Tuning a helical minibinder against an Hpt domain from Gillisia hiemivivida

The surface this binder covers is a mostly helical face of an Hpt domain-containing protein from Gillisia hiemivivida. It runs from an acidic patch, across a stretch of leucine and methionine side chains, to a helix bearing small and polar residues. The binder has 90 residues and lies against it mainly with its second helix. Every structure and every effect on binding here is computed by a prediction model rather than measured.

Target sequence: MIFLENILFHHLKKKEIETAPIATNSLHFDKQELMDKLEGDEEAYAELMEMVKANLIDIQNKLDLAIEAEEIEDVRKVAHALKGSSLNCCFYVLKDLSLSLEHIDTHDKSVLLSRNNDIKKEIQIVLELI

Starting binder: SEEEEEEEEEEIAEDLLNQARGYYRELMEELNKPGNSRRKRRLARILRFLVEAIVDNYPNLSEEFRRFARDVMRAVEEAEEELEEEEEEQ

Here is the predicted structure of the unmutated complex.
């Protein structure tokens, strides 16, 4: 049986904490890295995370609309924004999912919907951790 | 066109830009006033994070927004200097 890690491992072999089949909390959200950027400021963290929650929900809605409209360029632009937000907030699984969608080669709506479902699941995980 | 790309990126980043403007106004209200050191530090940290995120992730922002980002970072640096002076007195 081919282990799913083999496909992603070639892509991520230089980033040990980014293996998709073994998802730790730090792969979904590296809170310590974000707190280091904020110099340990718990109040800044709390305020930023409320803003990030609203932003992730807004992005998810924009992605839904772009896919329903079958506007692939809008899908790519929204995915780019999600990738940026994910990188700045240290959401590494969400970053990988959004990067993959940003560079998608297909207009196949069923593939887009499948990718969107993966992103929705990851956003839910992130929302529970922040 | 470059103008179309700027408009589209600014629409997608609009929420982040509006929040940065709000925090900037709050920081400007606190600059050069005694007290509220924790609030000034929190605002400075939030603004630094937001501006870096916007600049890093939206390379096609208009010159107007790039000028705003420079104004914000100037205010953040001023606040950080005020806070360092307060720490040295403690």
């Amino acid at each position: 049986m081919i282990f799913l890690e083999n496909i992603l491992f070639h892509h991520l072999k230089k980033k040990e904490i980014e293996t998709a089949p073994i998802a730790t909390n730090s792969l979904h959200f590296d809170k310590q890295e974000l707190m280091d950027k904020l110099e340990g400021d718990e109040e800044a963290y709390a305020e930023l995370m409320e803003m990030v929650k609203a932003n992730l929900i807004d992005i998810q809605n924009k992605l839904d609309l772009a896919i329903e409209a079958e506007e692939i360029e809008d899908v790519r632009k929204v995915a780019h924004a999600l990738k940026g937000s994910s990188l700045n907030c240290c959401f590494y699984v969400l970053k990988d999912l959004s990067l993959s969608l940003e560079h998608i080669d297909t207009h196949d709506k069923s593939v887009l919907l499948s990718r969107n479902n993966d992103i929705k699941k990851e956003i839910q995980i992130v929302l529970e951790l922040i | 066109s470059e103008e179309e790309e700027e408009e589209e990126e600014e629409e997608i980043a609009e929420d982040l830009l509006n929040q940065a403007r709000g925090y900037y106004r709050e920081l400007m209200e606190e600059l050069n006033k005694p007290g509220n050191s924790r609030r000034k530090r929190r605002l400075a940290r939030i603004l630094r994070f937001l501006v870096e995120a916007i600049v890093d992730n939206y390379p096609n922002l208009s010159e107007e927004f790039r000028r705003f980002a420079r104004d914000v970072m100037r205010a953040v640096e001023e606040a950080e200097e005020e806070l360092e002076e307060e720490e040295e007195e403690q």

Substitutions are always in the binder, and each mutant is compared with the parent, meaning the best design so far.

The first mutant is E29R+N60Y, in helix 1 and a loop, where neither original residue has a lasting contact with the target. Compared with the parent, it produces about equivalent predicted binding. The new side chains also stay clear of the target, which probably explains the tolerance. The parent stays.

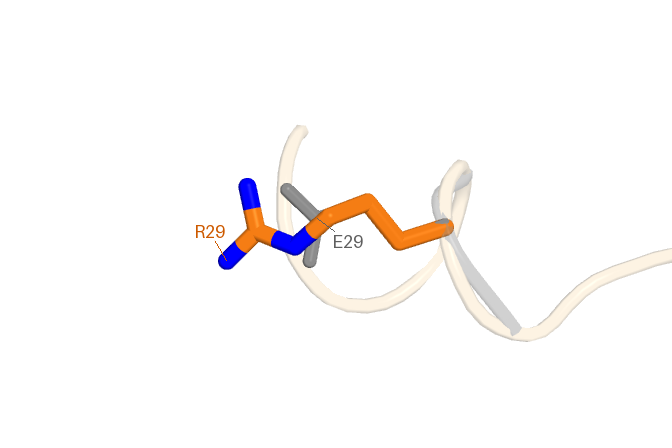
E29R, with no target residue near enough to draw; in close-ups the old side chain is gray, the new one orange and target residues blue. Each close-up shows one of several predicted models, with close polar atoms joined by dashes; the description keeps to bonds found in a majority of the models.

R38H+L50E changes two helix 2 residues: R38 forms a salt bridge with target E43, and L50 rests on target M51. What the pair does, basically, is cut predicted binding sharply, and it is dropped. The model cannot place this mutant reliably. Losing a positive charge beside an acid could hurt, as could pressing a carboxylate against methionine.

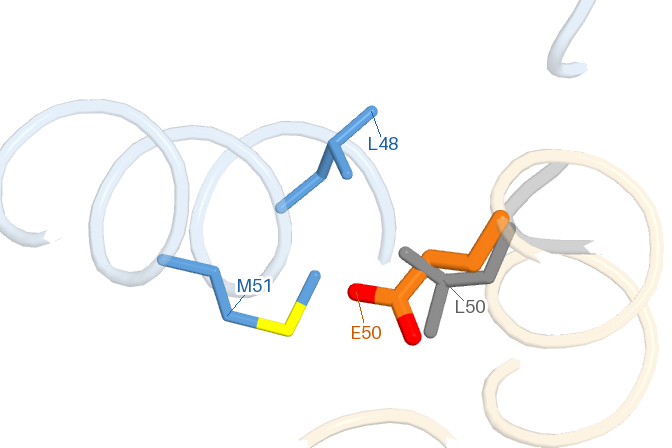
L50E with target L48 and M51.

R38L+F49H again replaces the partner of target E43, along with F49, which nestles among target L34, L48, N88 and C89. With these applied, contact with the target should weaken greatly, so the parent stays. No trustworthy pose emerges. Smaller, more polar histidine seems a poor filler for that largely greasy site, though the lost salt bridge may contribute.

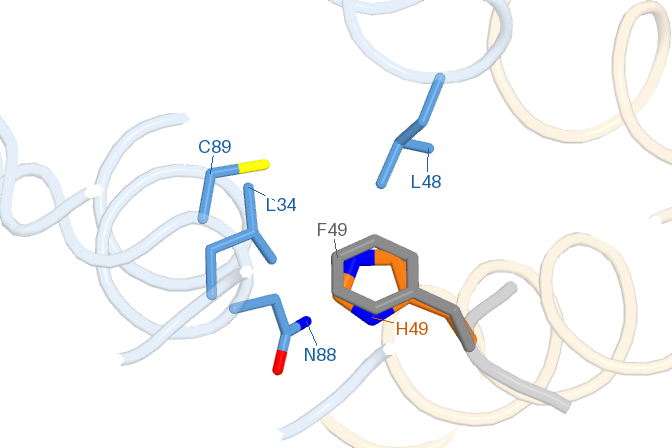
F49H with target L34, L48, N88 and C89.

Next is R42M+L50K. Binder R42 lies against target E43 and A44 and pairs with E43 and E47, while L50 covers M51. The mutant produces far looser predicted binding and is discarded. M42 and K50 keep the packing, but the salt bridges are gone and a charge now sits by M51, either of which could be costly.

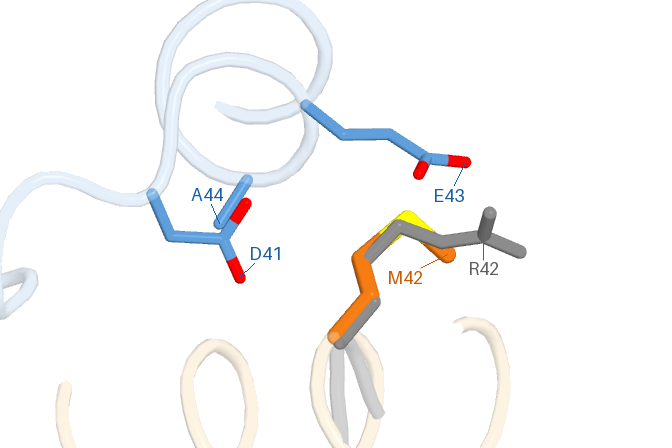
R42M with target D41, E43 and A44.

In Y23H+N57S, the helix 1 tyrosine hydrogen bonds to target E47 and leans on E47 and M51, and the helix 2 asparagine sits against target G84. The effect is to boost predicted binding, and this becomes the parent. H23 keeps the E47 hydrogen bond and the M51 contact. S57 stays on G84 and adds a backbone hydrogen bond with target H80, while binder L16 now reaches target N55. Smaller side chains may let the helices settle closer, but neither substitution is tested alone.

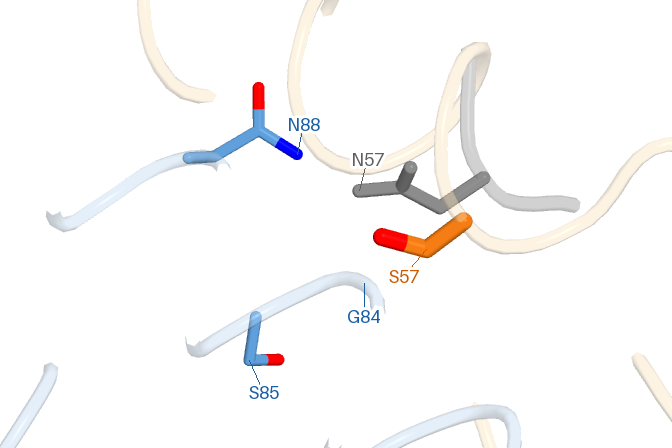
N57S with target G84, S85 and N88.

R45V+S57Y replaces that serine, next to target H80 and G84, and R45, which forms salt bridges with target E39 and D41. Contact with the target should become much weaker, and the mutant is rejected. Its placement is uncertain, but valine cannot pair with acids, and tyrosine is plausibly too bulky to lie so near the target helix.

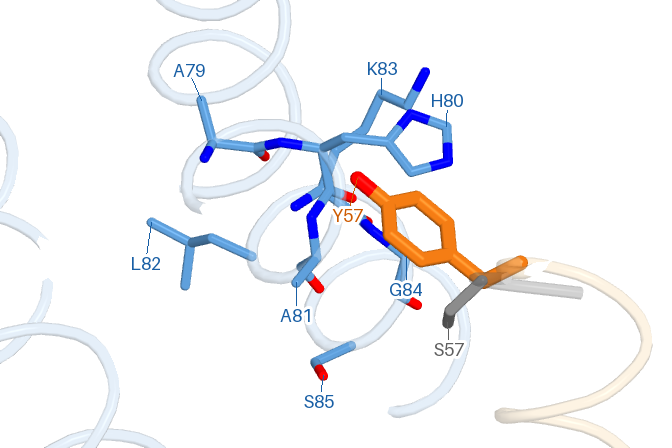
S57Y with the target stretch from A79 to S85.

R38E+A53D alters the partner of target E43 and an alanine that touches target N88. It produces far looser predicted binding, with no dependable pose, so the parent stays. E38 would face a like charge, and D53 might be buried without a compensating partner.

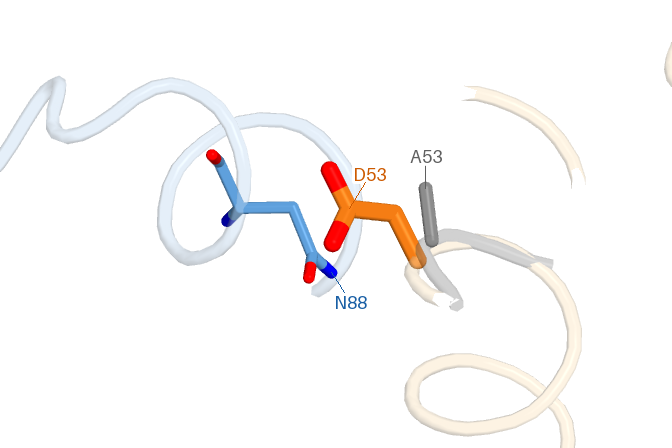
A53D with target N88.

E9M+I12K is in helix 1, where E9 makes no regular target contact and I12 lies against target K77. The pair raises predicted binding and is carried forward. M9 remains off the interface, K12 makes a backbone hydrogen bond with target K62, and binder S57 gains a hydrogen bond to target S85. A small shift in seating may be responsible, since lysine is no obvious match for this basic neighborhood.

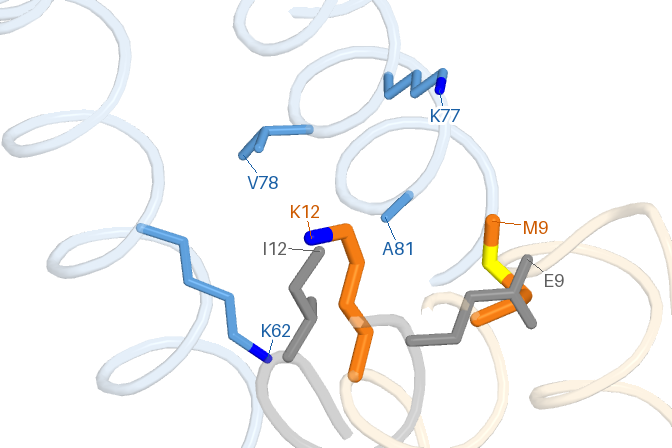
I12K and E9M with target K62, K77, V78 and A81.

E10R+E14R reverses two helix 1 charges, neither in steady contact with the target. Binding should weaken greatly according to the model, which finds no convincing pose, and the mutant is dropped. Contacts do not explain this; a disturbed charge balance within the binder is one possibility.

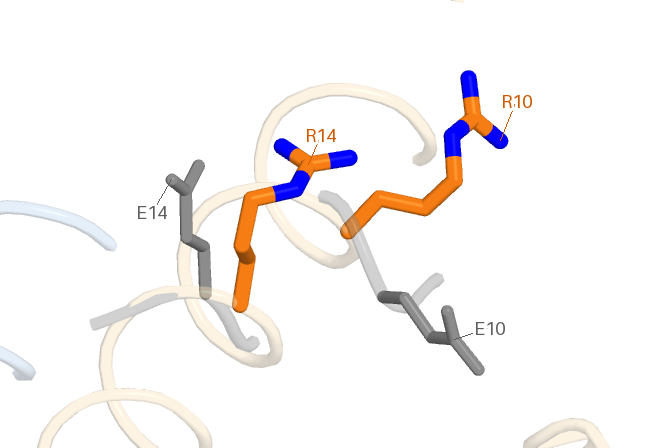
E10R and E14R, with no target residue close enough to show.

L17F+R45K combines a helix 1 leucine that stays off the target with R45, which pairs with target E39 and D41 and hydrogen bonds to the backbone of L38. It produces far looser predicted binding and is not kept. The pose is unreliable. Lysine preserves the charge, so the cause could be its different geometry, or phenylalanine crowding the binder's own fold.

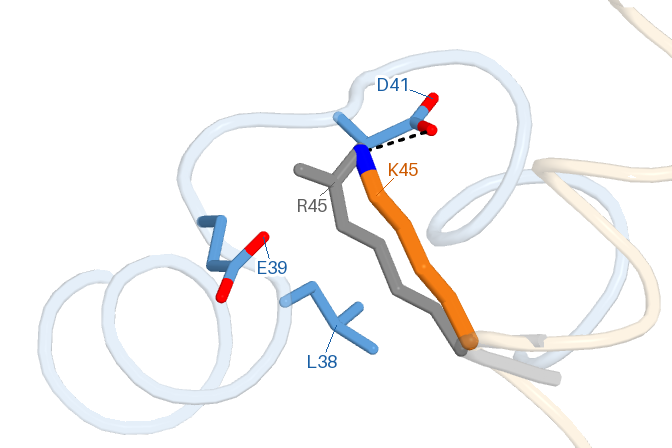
R45K with target L38, E39 and D41.

E10R+A13G changes two helix 1 residues with no persistent target contacts. The result is a steep fall in predicted binding, and the parent stays. There is no reliable pose to inspect. Glycine tends to destabilize helices, although E10R is also shared with an earlier failure.

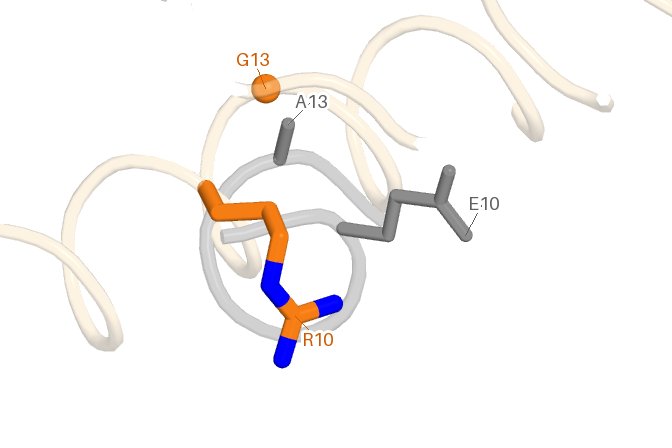
E10R and A13G, with no target residue within drawing range.

In L50F+D56G, the leucine lies on target L48 and M51. D56, also in helix 2, hydrogen bonds to target H11 and N88 and has backbone hydrogen bonds with K15 and H80. Contact with the target should weaken drastically, so this is discarded. The model cannot settle on a placement. Glycine would remove the side chain's polar links and loosen the helix, and phenylalanine may not fit the leucine's space.

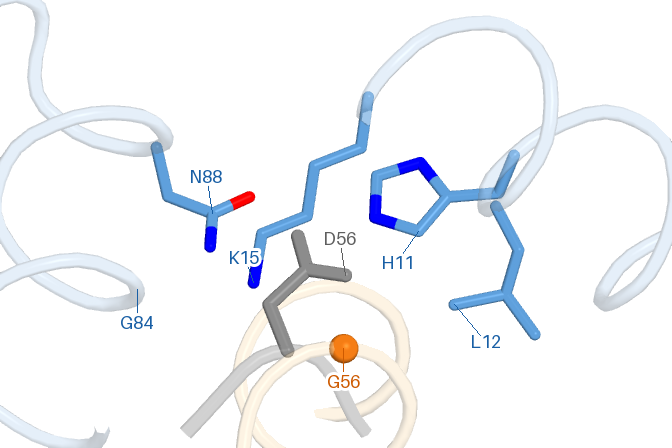
D56G with target H11, L12, K15, G84 and N88.

A53I+Y58F changes the alanine against target N88 and a loop tyrosine against target A81. It produces tighter predicted binding and becomes the parent. I53 still meets N88, F58 only grazes target H80, and binder S57 loses its hydrogen bonding to S85. The contacts give no clear reason for the gain. A larger nonpolar residue may fill space at 53, consistent with the aspartate mutant faring badly, but Y58F could matter too.

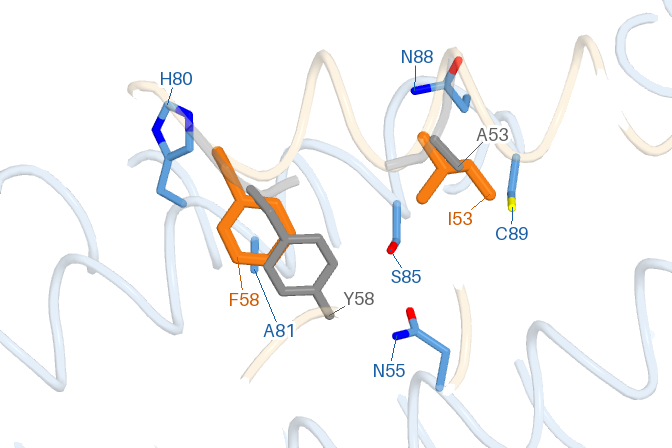
A53I and Y58F with target N55, H80, A81, S85, N88 and C89.

L17F+R45K now comes up on this parent, with L17 still off the target and R45 still holding target L38, E39 and D41. It reduces predicted binding and is dropped. This time there is a pose: K45 reproduces the arginine's contacts and F17 makes none, so the interface does not explain the loss.

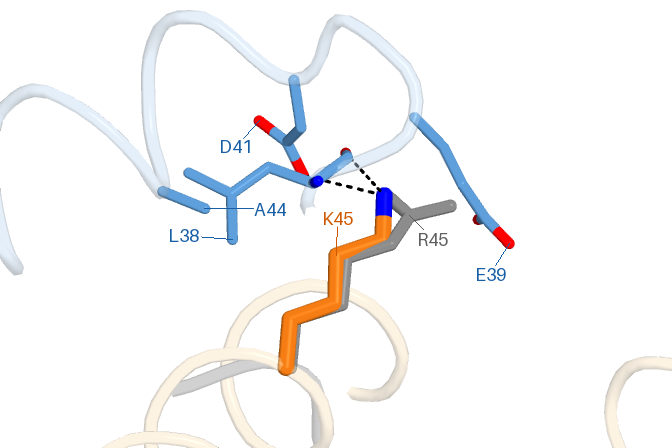
R45K with target L38, E39, D41 and A44.

E10R+R45K pairs the same swap beside target E39 and D41 with reversal of the noncontacting E10. Binding should be far weaker, no credible pose is predicted, and the parent stays. Every mutant containing E10R has fared this way, which casts suspicion on it without isolating it.

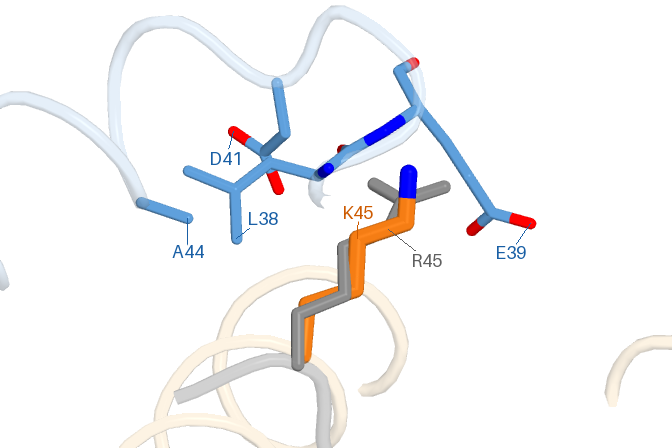
R45K near target L38, E39, D41 and A44.

K12L+R45K replaces a lysine that only brushes target D58 and K62, plus the arginine on the acidic loop. It produces roughly equivalent predicted binding, so the parent is retained. K45 keeps the arginine's contacts and L12 lies against target K62 and K77. Binder I53 gains contact with target S85, while binder I46 leaves target A44. Lysine apparently can serve at 45, pointing toward the accompanying substitutions in earlier losses, unless K12L hides a cost.

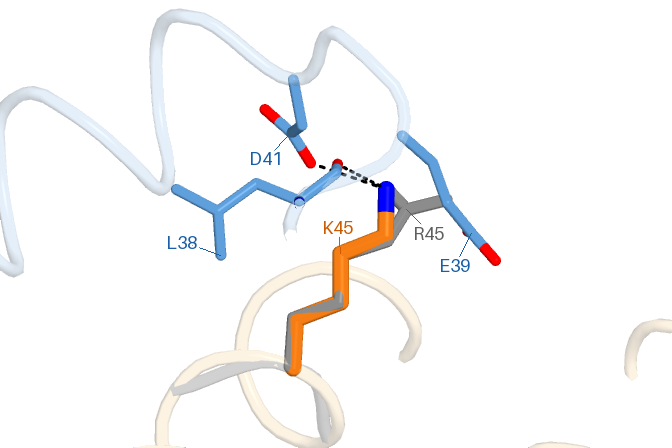
R45K with target L38, E39 and D41.

R45K+F49V changes the arginine at target E39 and D41 and the phenylalanine among target L34, L48, N88 and C89. It cuts predicted binding heavily and is rejected. K45 keeps its salt bridges, but V49 reaches only L48, and binder I46 loses its own contact with L48. An underfilled hydrophobic site is the likely cause, in line with the histidine mutant.

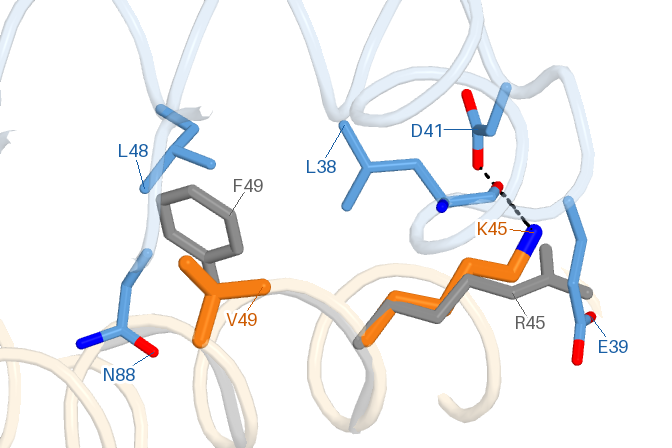
R45K and F49V with target L38, E39, D41, L48 and N88.

The best design carries Y23H+N57S, E9M+I12K and A53I+Y58F. Its predicted binding is far better than the starting binder's, and its interface is modelled with confidence.

Final binder: SEEEEEEEMEEKAEDLLNQARGHYRELMEELNKPGNSRRKRRLARILRFLVEIIVDSFPNLSEEFRRFARDVMRAVEEAEEELEEEEEEQ

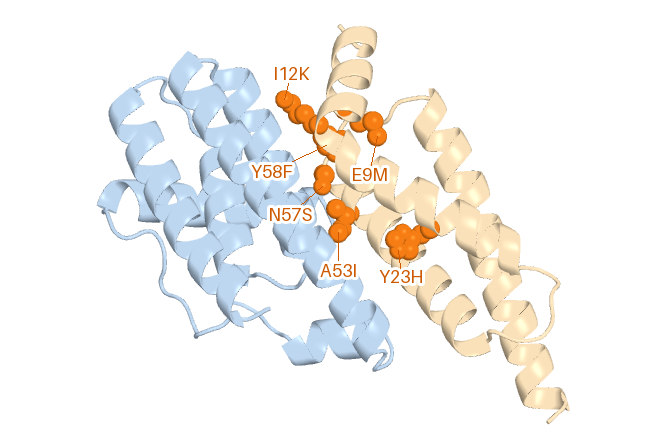
The final complex, with the target pale blue, the binder pale orange and side chains that differ from the start as orange spheres.

For this target, the predictions favor a nonpolar center on binder helix 2: a large aromatic at 49 reaching target L34, L48 and C89, isoleucine at 46 over A44 and L48, leucine at 50 on L48 and M51, and isoleucine at 53 by N88. Toward the acidic patch they favor positive side chains, with binder R42 at target E43 and R45, or possibly lysine, at E39 and D41. Around the rim, binder H23 hydrogen bonds to target E47, D56 to N88, and a small S57 fits against A81, while binder E8 pairs with target K77.

They argue against charges at binder 50 or 53, a smaller residue at 49, bulk at 57, glycine in the helices and loss of R38. Reversing E10 and enlarging L17 also look risky, even though neither touches the target. Since all substitutions come in pairs, these single-position preferences remain inferences.